Q: The target is Immunity protein 30 domain-containing protein, from Clostridia.

Target sequence: MQLESVIVFLKGVMDMEKYFEKMKEYLNMETEIPYEEFETYFKDVIEFLSKDYLNLAQEETIKGRFILTILMSNSEDRAKRFKNMAKKYKKIYDKSHLWAEALTLRLLKMGMTKDQIIQAEQELNDSI

Starting minibinder: SDLRRLLAFILRLFGGRDEEEEEGEEEVRYLEELFENSPEAFDFLFKFTDKYLDYSDDGDEESEKEMKKIFRDFLKKYARRKR

A: All structures and outcomes here come from computation, not measurement.

Q: Does the binder edit D50Q, in helix 3, tend to improve or spoil binding? The starting design has no reliable placement on the target, so Asp50 has no known partners.

A: It is predicted to spoil it. The mutant's placement is also uncertain, so contacts cannot say why.

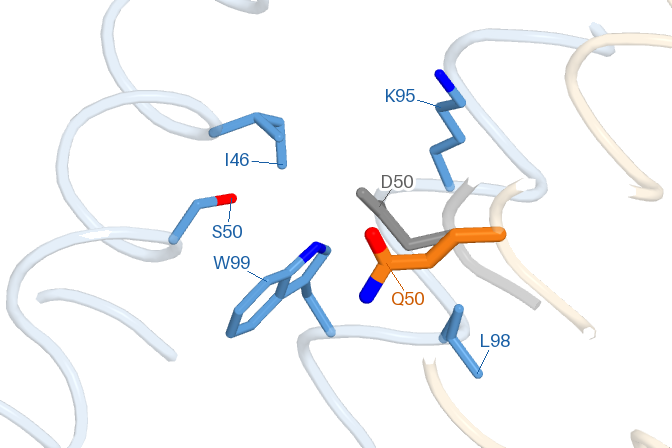
D50Q near target Lys95, Leu98 and Trp99, with the old side chain gray, the new one orange and target residues blue. Here and below, any dashes link polar atoms that lie close in one sampled model; only those that persist from model to model count as bonds in the text.

Q: Is the L3F mutant expected to bind less well? The edit enlarges a helix 1 leucine with no assignable contacts.

A: Yes, weaker binding is predicted. Again there is no trustworthy arrangement to interpret.

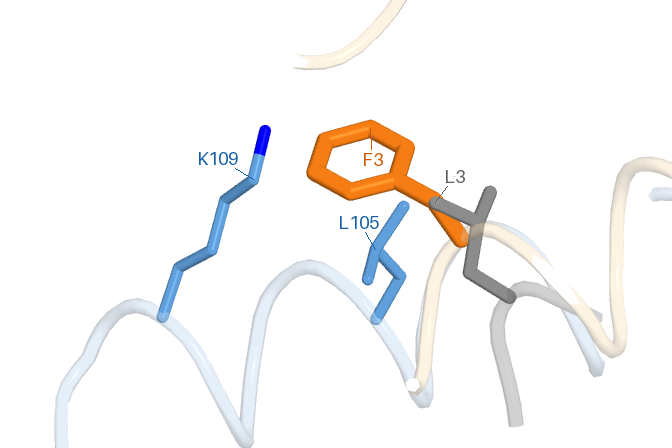
L3F near target Leu105 and Lys109.

Q: Predict the outcome of R5T, F9L and D50S together. The old residues' partners are unknown.

A: Complex formation is predicted to be disfavoured. The binder remains unplaced, and no single edit can be blamed.

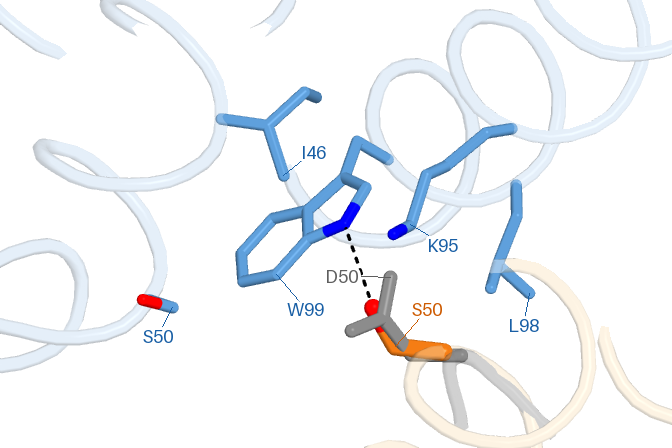
D50S near target Lys95, Leu98 and Trp99.

Q: Do L3R, F9L, L13F and L53F, also at positions without known partners, make the binder bind better?

A: No, predicted binding is worse, with no dependable structure to explain it.

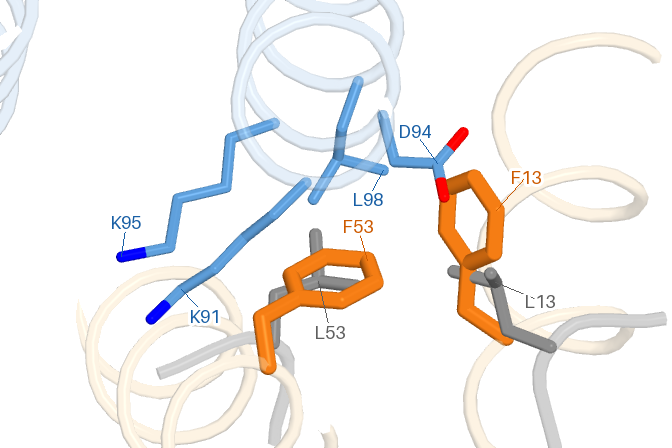
L53F and L13F, with target Lys91, Asp94, Lys95 and Leu98.

Q: Does D50V, putting a hydrophobic branch in place of the unplaced aspartate, help or hurt?

A: It is predicted to hurt, for reasons the uncertain placement leaves open. The starting sequence remains the best design so far.

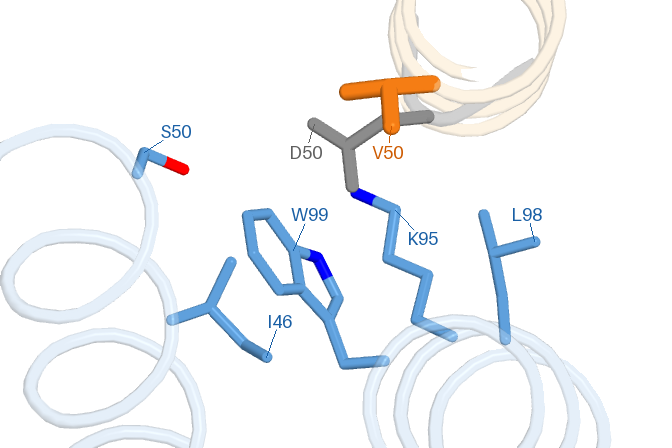
D50V near target Lys95, Leu98 and Trp99.

Q: Are F9L, L13I and L53I expected to weaken binding? None of the old residues has established contacts.

A: No, better binding is expected, and all three carry forward. The binder now settles in a definite position, its Leu9 against target His97 and its Ile53 along target Lys91, Asp94 and Lys95. Binder Ile13 has no consistent partner. Lysine's long carbon stem may suit isoleucine. F9L also appeared in two losing mutants, so credit belongs to the combination.

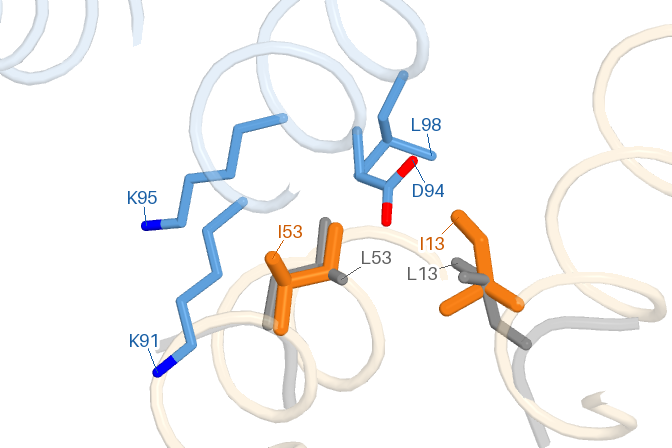
L53I and L13I, with target Lys91, Asp94, Lys95 and Leu98.

Q: Predict the effect of F46L. Binder Phe46, in helix 3, rests on target Leu98, Trp99 and Ala102.

A: Complex formation is predicted to be favoured, and the edit stays. Leu46 keeps those partners and adds target Tyr53. Binder Leu9, Phe42 and Lys47 also gain contacts, though some with target Lys91 are lost. Leucine probably fits this hydrophobic patch better than a rigid ring, letting its neighbours settle closer.

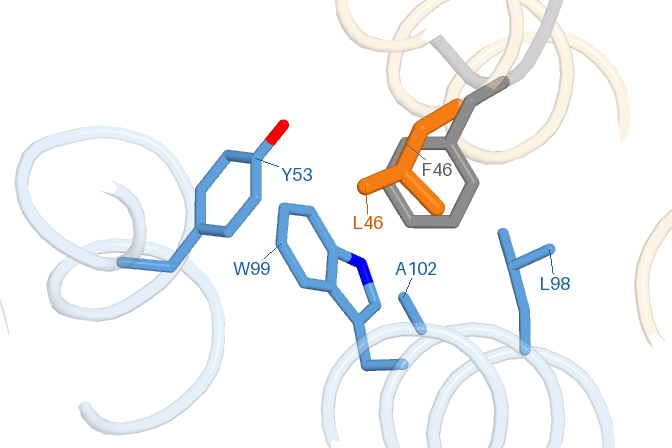
F46L among target Tyr53, Leu98, Trp99 and Ala102.

Q: Do D50W and I53H improve binding? Binder Asp50 forms a salt bridge with target Lys95 and a hydrogen bond with target Trp99, while binder Ile53 lies against target Asp94 and Lys95.

A: No, predicted binding is far worse, and the binder loses its defined position. Tryptophan may be too bulky for that spot, or histidine a poor substitute for a hydrophobic branch.

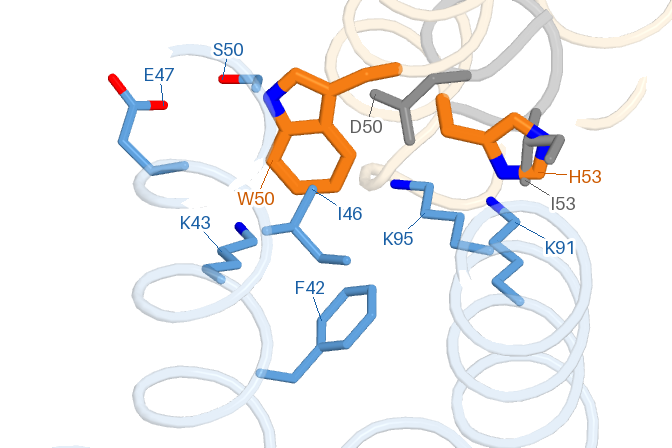
D50W and I53H, with target Ile46, Ser50, Lys91 and Lys95.

Q: Do L9F, F42Y, D43Q and D50S tend to improve or spoil binding? Binder Leu9 touches target His97 and Glu101, binder Phe42 touches target Leu105, and binder Asp43 hydrogen-bonds to target Tyr53. Binder Asp50 still engages target Lys95 and Trp99.

A: They are predicted to spoil it. On the target, Phe9 shifts from Glu101 toward Asp94 and Leu98, Tyr42 keeps Leu105, and Gln43 only grazes Tyr53 and Leu54. Binder Ser50 retains the Trp99 hydrogen bond but not the salt bridge. Several polar links disappear and others form, leaving the cause unclear.

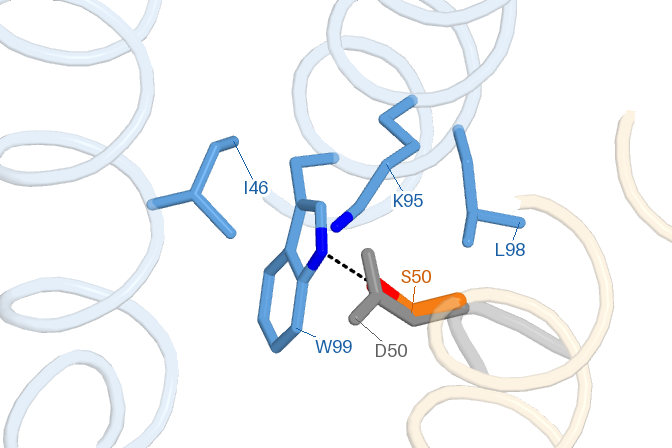
D50S near target Ile46, Lys95, Leu98 and Trp99.

Q: Is L9A alone expected to weaken binding? Binder Leu9 is in contact with target His97 and Glu101.

A: Yes, weaker binding is predicted. Ala9 just brushes His97 and misses Glu101. A methyl group seems too short to cover this stretch of target helix.

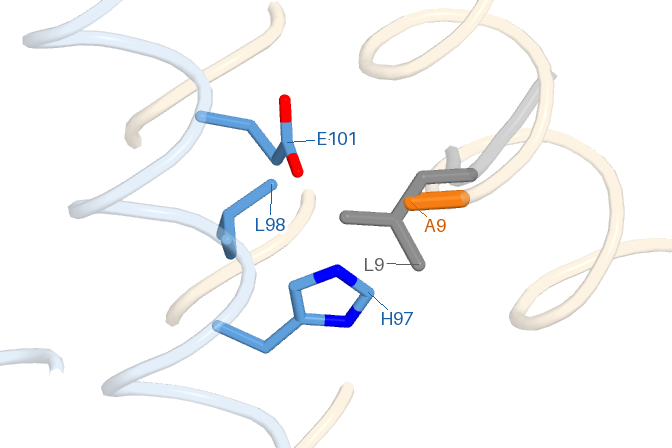
L9A near target His97, Leu98 and Glu101.

Q: Predict the outcome of L6V, K47A, D50S and I53L. Binder Leu6 sits against target Glu101 and Ala102, and binder Lys47 hydrogen-bonds to the backbone of target Ser50. Binder Asp50 and Ile53 both meet target Lys95.

A: Complex formation is predicted to be strongly disfavoured, with no reliable placement left. Trimming or reshaping four contacting side chains may remove too much support at once.

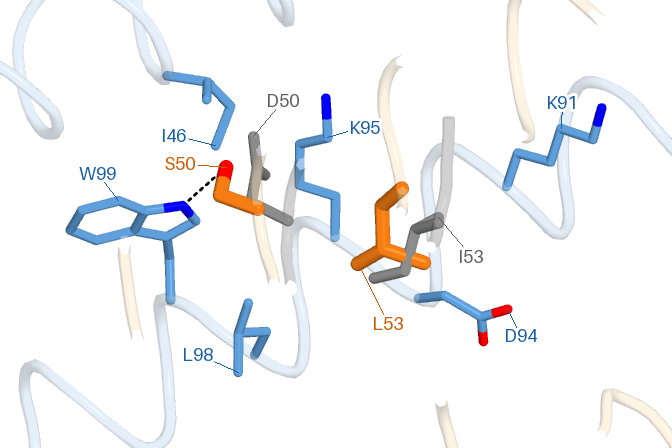
D50S and I53L, with target Lys91, Asp94, Lys95 and Trp99.

Q: Do L7A and D57E make it bind better? Binder Leu7 has no regular partner. Binder Asp57 touches target Lys91 and lies near the like-charged target Asp94.

A: Yes, predicted binding goes up, and both join the best design so far. Ala7 stays off the interface. Glu57, still near Asp94, now forms a salt bridge with target Lys90, plausibly thanks to its extra carbon of reach. A contribution from L7A cannot be excluded.

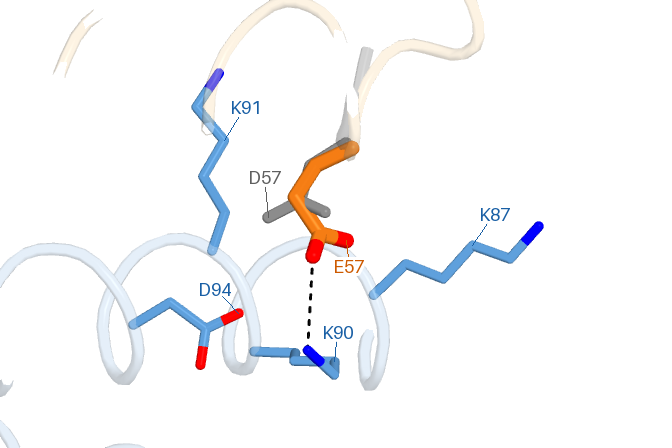
D57E near target Lys87, Lys90, Lys91 and Asp94.

Q: Do R5F, F42V, D50P and I53V help or hurt? Binder Arg5 pairs with target Glu101, and binder Phe42 touches target Tyr53, Ala102 and Leu105. Binder Asp50 and Ile53 keep their contacts around target Lys95.

A: They are predicted to hurt badly, and the placement becomes uncertain. Proline within helix 3 could distort a main binding surface, and phenylalanine cannot replace arginine's salt bridge, but neither effect is isolated.

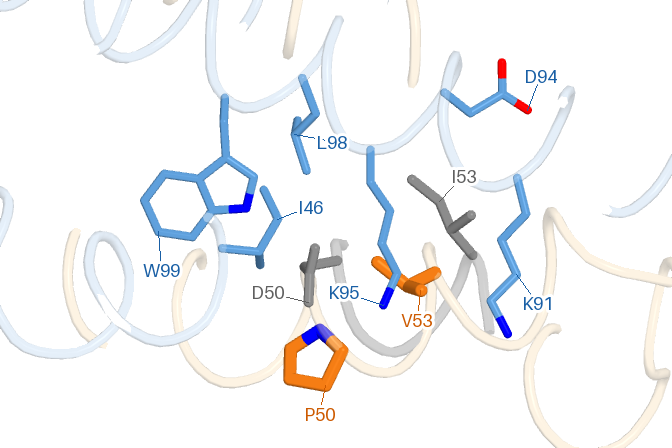
D50P and I53V laid onto the earlier design's pose, with target Asp94, Lys95, Leu98 and Trp99.

Q: Is the mutant with D2W, L9T and E57D expected to bind less well? Binder Asp2 touches target Leu108 and pairs with target Lys114. Binder Leu9 covers target His97 and Glu101, and binder Glu57 pairs with target Lys90.

A: Yes, weaker binding is predicted. Trp2 spreads onto target Thr104 and Leu105, and Thr9 hydrogen-bonds to Glu101 but leaves His97. Both salt bridges vanish. Shorter side chains at binder positions 9 and 57 may cost more than tryptophan adds, in line with the earlier mutants.

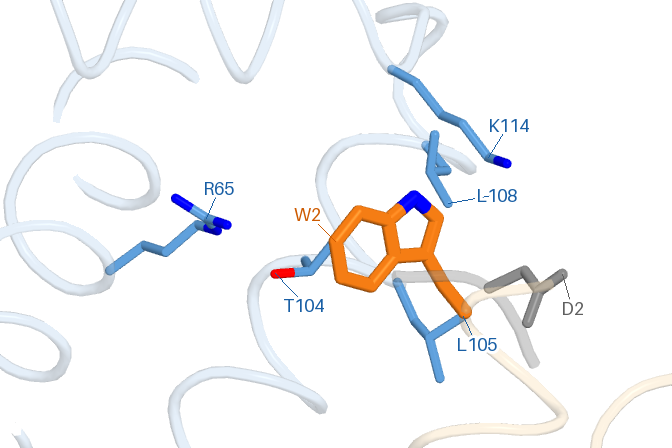
D2W near target Thr104, Leu105, Leu108 and Lys114.

Q: Predict the outcome of D2Q, P39D, E40Q and D43L. Binder Asp2 pairs with target Lys114, binder Asp43 hydrogen-bonds to target Tyr53, and binder Pro39 and Glu40 have no lasting contacts.

A: Complex formation is predicted to be favoured, and all four are kept. Gln2 trades the salt bridge for hydrogen bonds to target Glu101, side chain and backbone. Asp39 pairs with target Lys109 and, like Gln40, touches target Leu54. Leu43 nestles against target Tyr53, Leu54 and Trp99, a hydrophobic setting that probably suits it better than a charge. Each edit brings contacts, so none can be singled out.

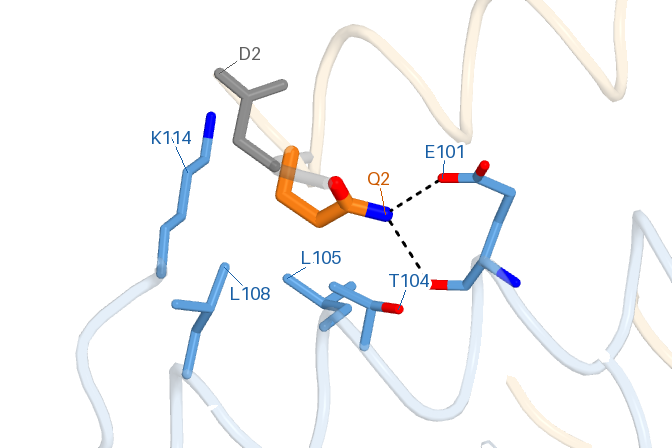
D2Q near target Glu101, Thr104, Leu105 and Leu108.

Q: Do R5I, T49Y, D54L and E57Q improve binding? Binder Thr49 touches target Leu98. The others form salt bridges to the target: Arg5 to Glu101, Asp54 to Lys91 and Lys95, and Glu57 to Lys90.

A: No, predicted binding is far worse. Ile5 still touches Glu101 and Leu54 skims Lys91, but Tyr49 and Gln57 lose contact. All those salt bridges go, along with binder Asp50's hydrogen bond to target Trp99. Lost charge pairing is a likely reason, though the larger tyrosine may also fit poorly.

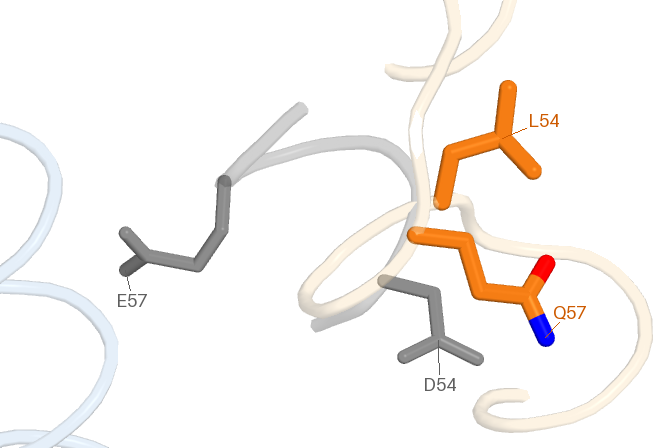
E57Q and D54L, with the old binder laid onto the new pose and no target residue close enough to draw.

Q: Do S1Y, L6M, K47L and I53F tend to improve or spoil binding? Binder Ser1 has no regular partner. On the target, Leu6 touches Ala102, Lys47 hydrogen-bonds to the Ser50 backbone, and Ile53 meets Asp94 and Lys95.

A: They are predicted to spoil it greatly. Tyr1 finds no partner, while Met6 adds target Glu101, Leu47 adds target Trp99 and Phe53 adds target Leu98. The hydrogen bond goes, however, and binder Arg5 and Leu9 stop resting on Glu101. The new side chains may unsettle the fit, but contacts hardly explain so large a drop.

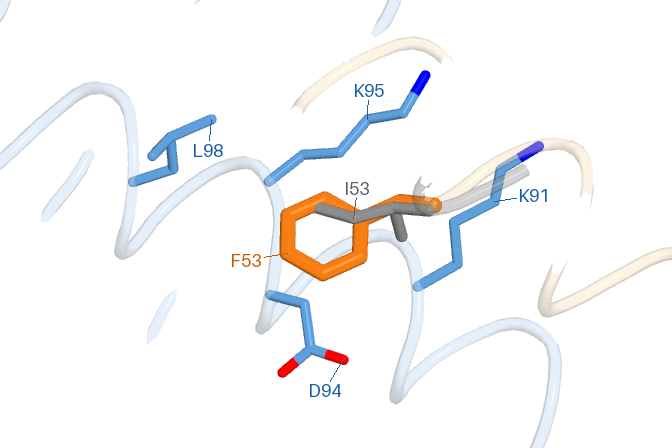
I53F near target Lys91, Asp94, Lys95 and Leu98.

Q: Are F42T, K47Q, D50S and K51Q expected to weaken binding? Binder Phe42 touches target Tyr53 and Ala102, binder Lys47 bonds to the target Ser50 backbone, and binder Asp50 engages target Lys95 and Trp99. Binder Lys51 has no consistent contact.

A: No, better binding is predicted, and these edits carry forward. Thr42 only grazes Tyr53, Gln47 hydrogen-bonds to target Ser50, and Gln51 stays free. Binder Ser50 gives up the salt bridge but both hydrogen-bonds to and rests against Trp99. Removing two lysines may help opposite a lysine-rich surface. D50S also featured in three losing mutants, so its value is uncertain and may depend on its neighbours.

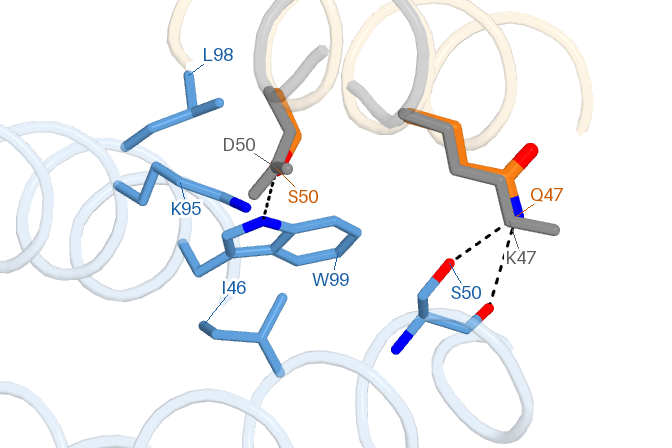
D50S and K47Q, with target Ser50, Lys95, Leu98 and Trp99.

Q: Predict the outcome of V28I and L34V in helix 2 with R80P in helix 4. None of the old residues regularly touches the target.

A: They are predicted to leave complex formation about unchanged, and are not kept. The replacements also stay off the interface, which probably explains it, though binder Glu57 loses a hydrogen bond to the target Lys91 backbone.

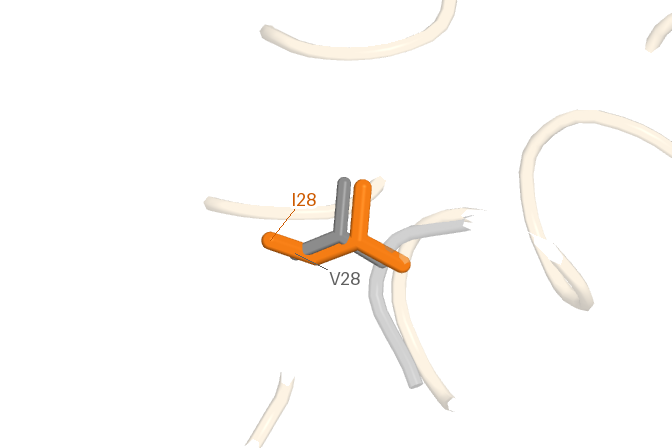
V28I, with no target residue close enough to draw.

Q: Which design is best overall?

A: The mutant that added F42T, K47Q, D50S and K51Q. It has a confidently modelled interface and is predicted to bind far better than the start.

Its sequence: SQLRRLAALILRIFGGRDEEEEEGEEEVRYLEELFENSDQATLFLLQFTSQYIDYSEDGDEESEKEMKKIFRDFLKKYARRKR

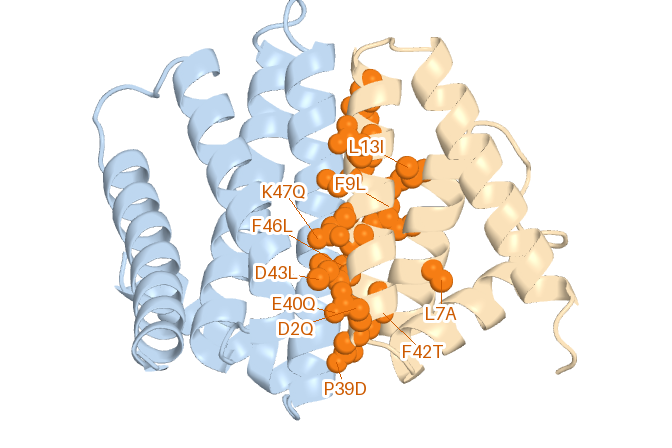
The final complex, with the target pale blue, the binder pale orange and side chains that differ from the start as orange spheres.

Q: What does this target want from a binder?

A: The predictions favour a hydrophobic centre with polar edges, carried mainly by binder helices 1 and 3. Leucines at binder positions 9, 43 and 46 together cover target Tyr53, Leu54, His97, Leu98, Trp99 and Ala102, with binder Ile53 alongside target Asp94 and Lys95. The clearest evidence is for leucine over phenylalanine at 46 and over alanine at 9.

Around that centre, they favour acids facing the target's basic residues: binder Asp54, Glu57 and Asp58 toward Lys90, Lys91 and Lys95, and binder Asp39 toward Arg106 and Lys109. Binder Arg5 and Gln2 complement target Glu101, while binder Gln47 and Ser50 hydrogen-bond to target Ser50 and Trp99 respectively. These preferences come largely from grouped edits and modelled contacts, so they are less certain.

The predictions argue against shortening binder positions 9 and 57, stripping the charge pairs, putting proline within helix 3, or placing rings at binder positions 49, 50 and 53, although most of those edits came with others.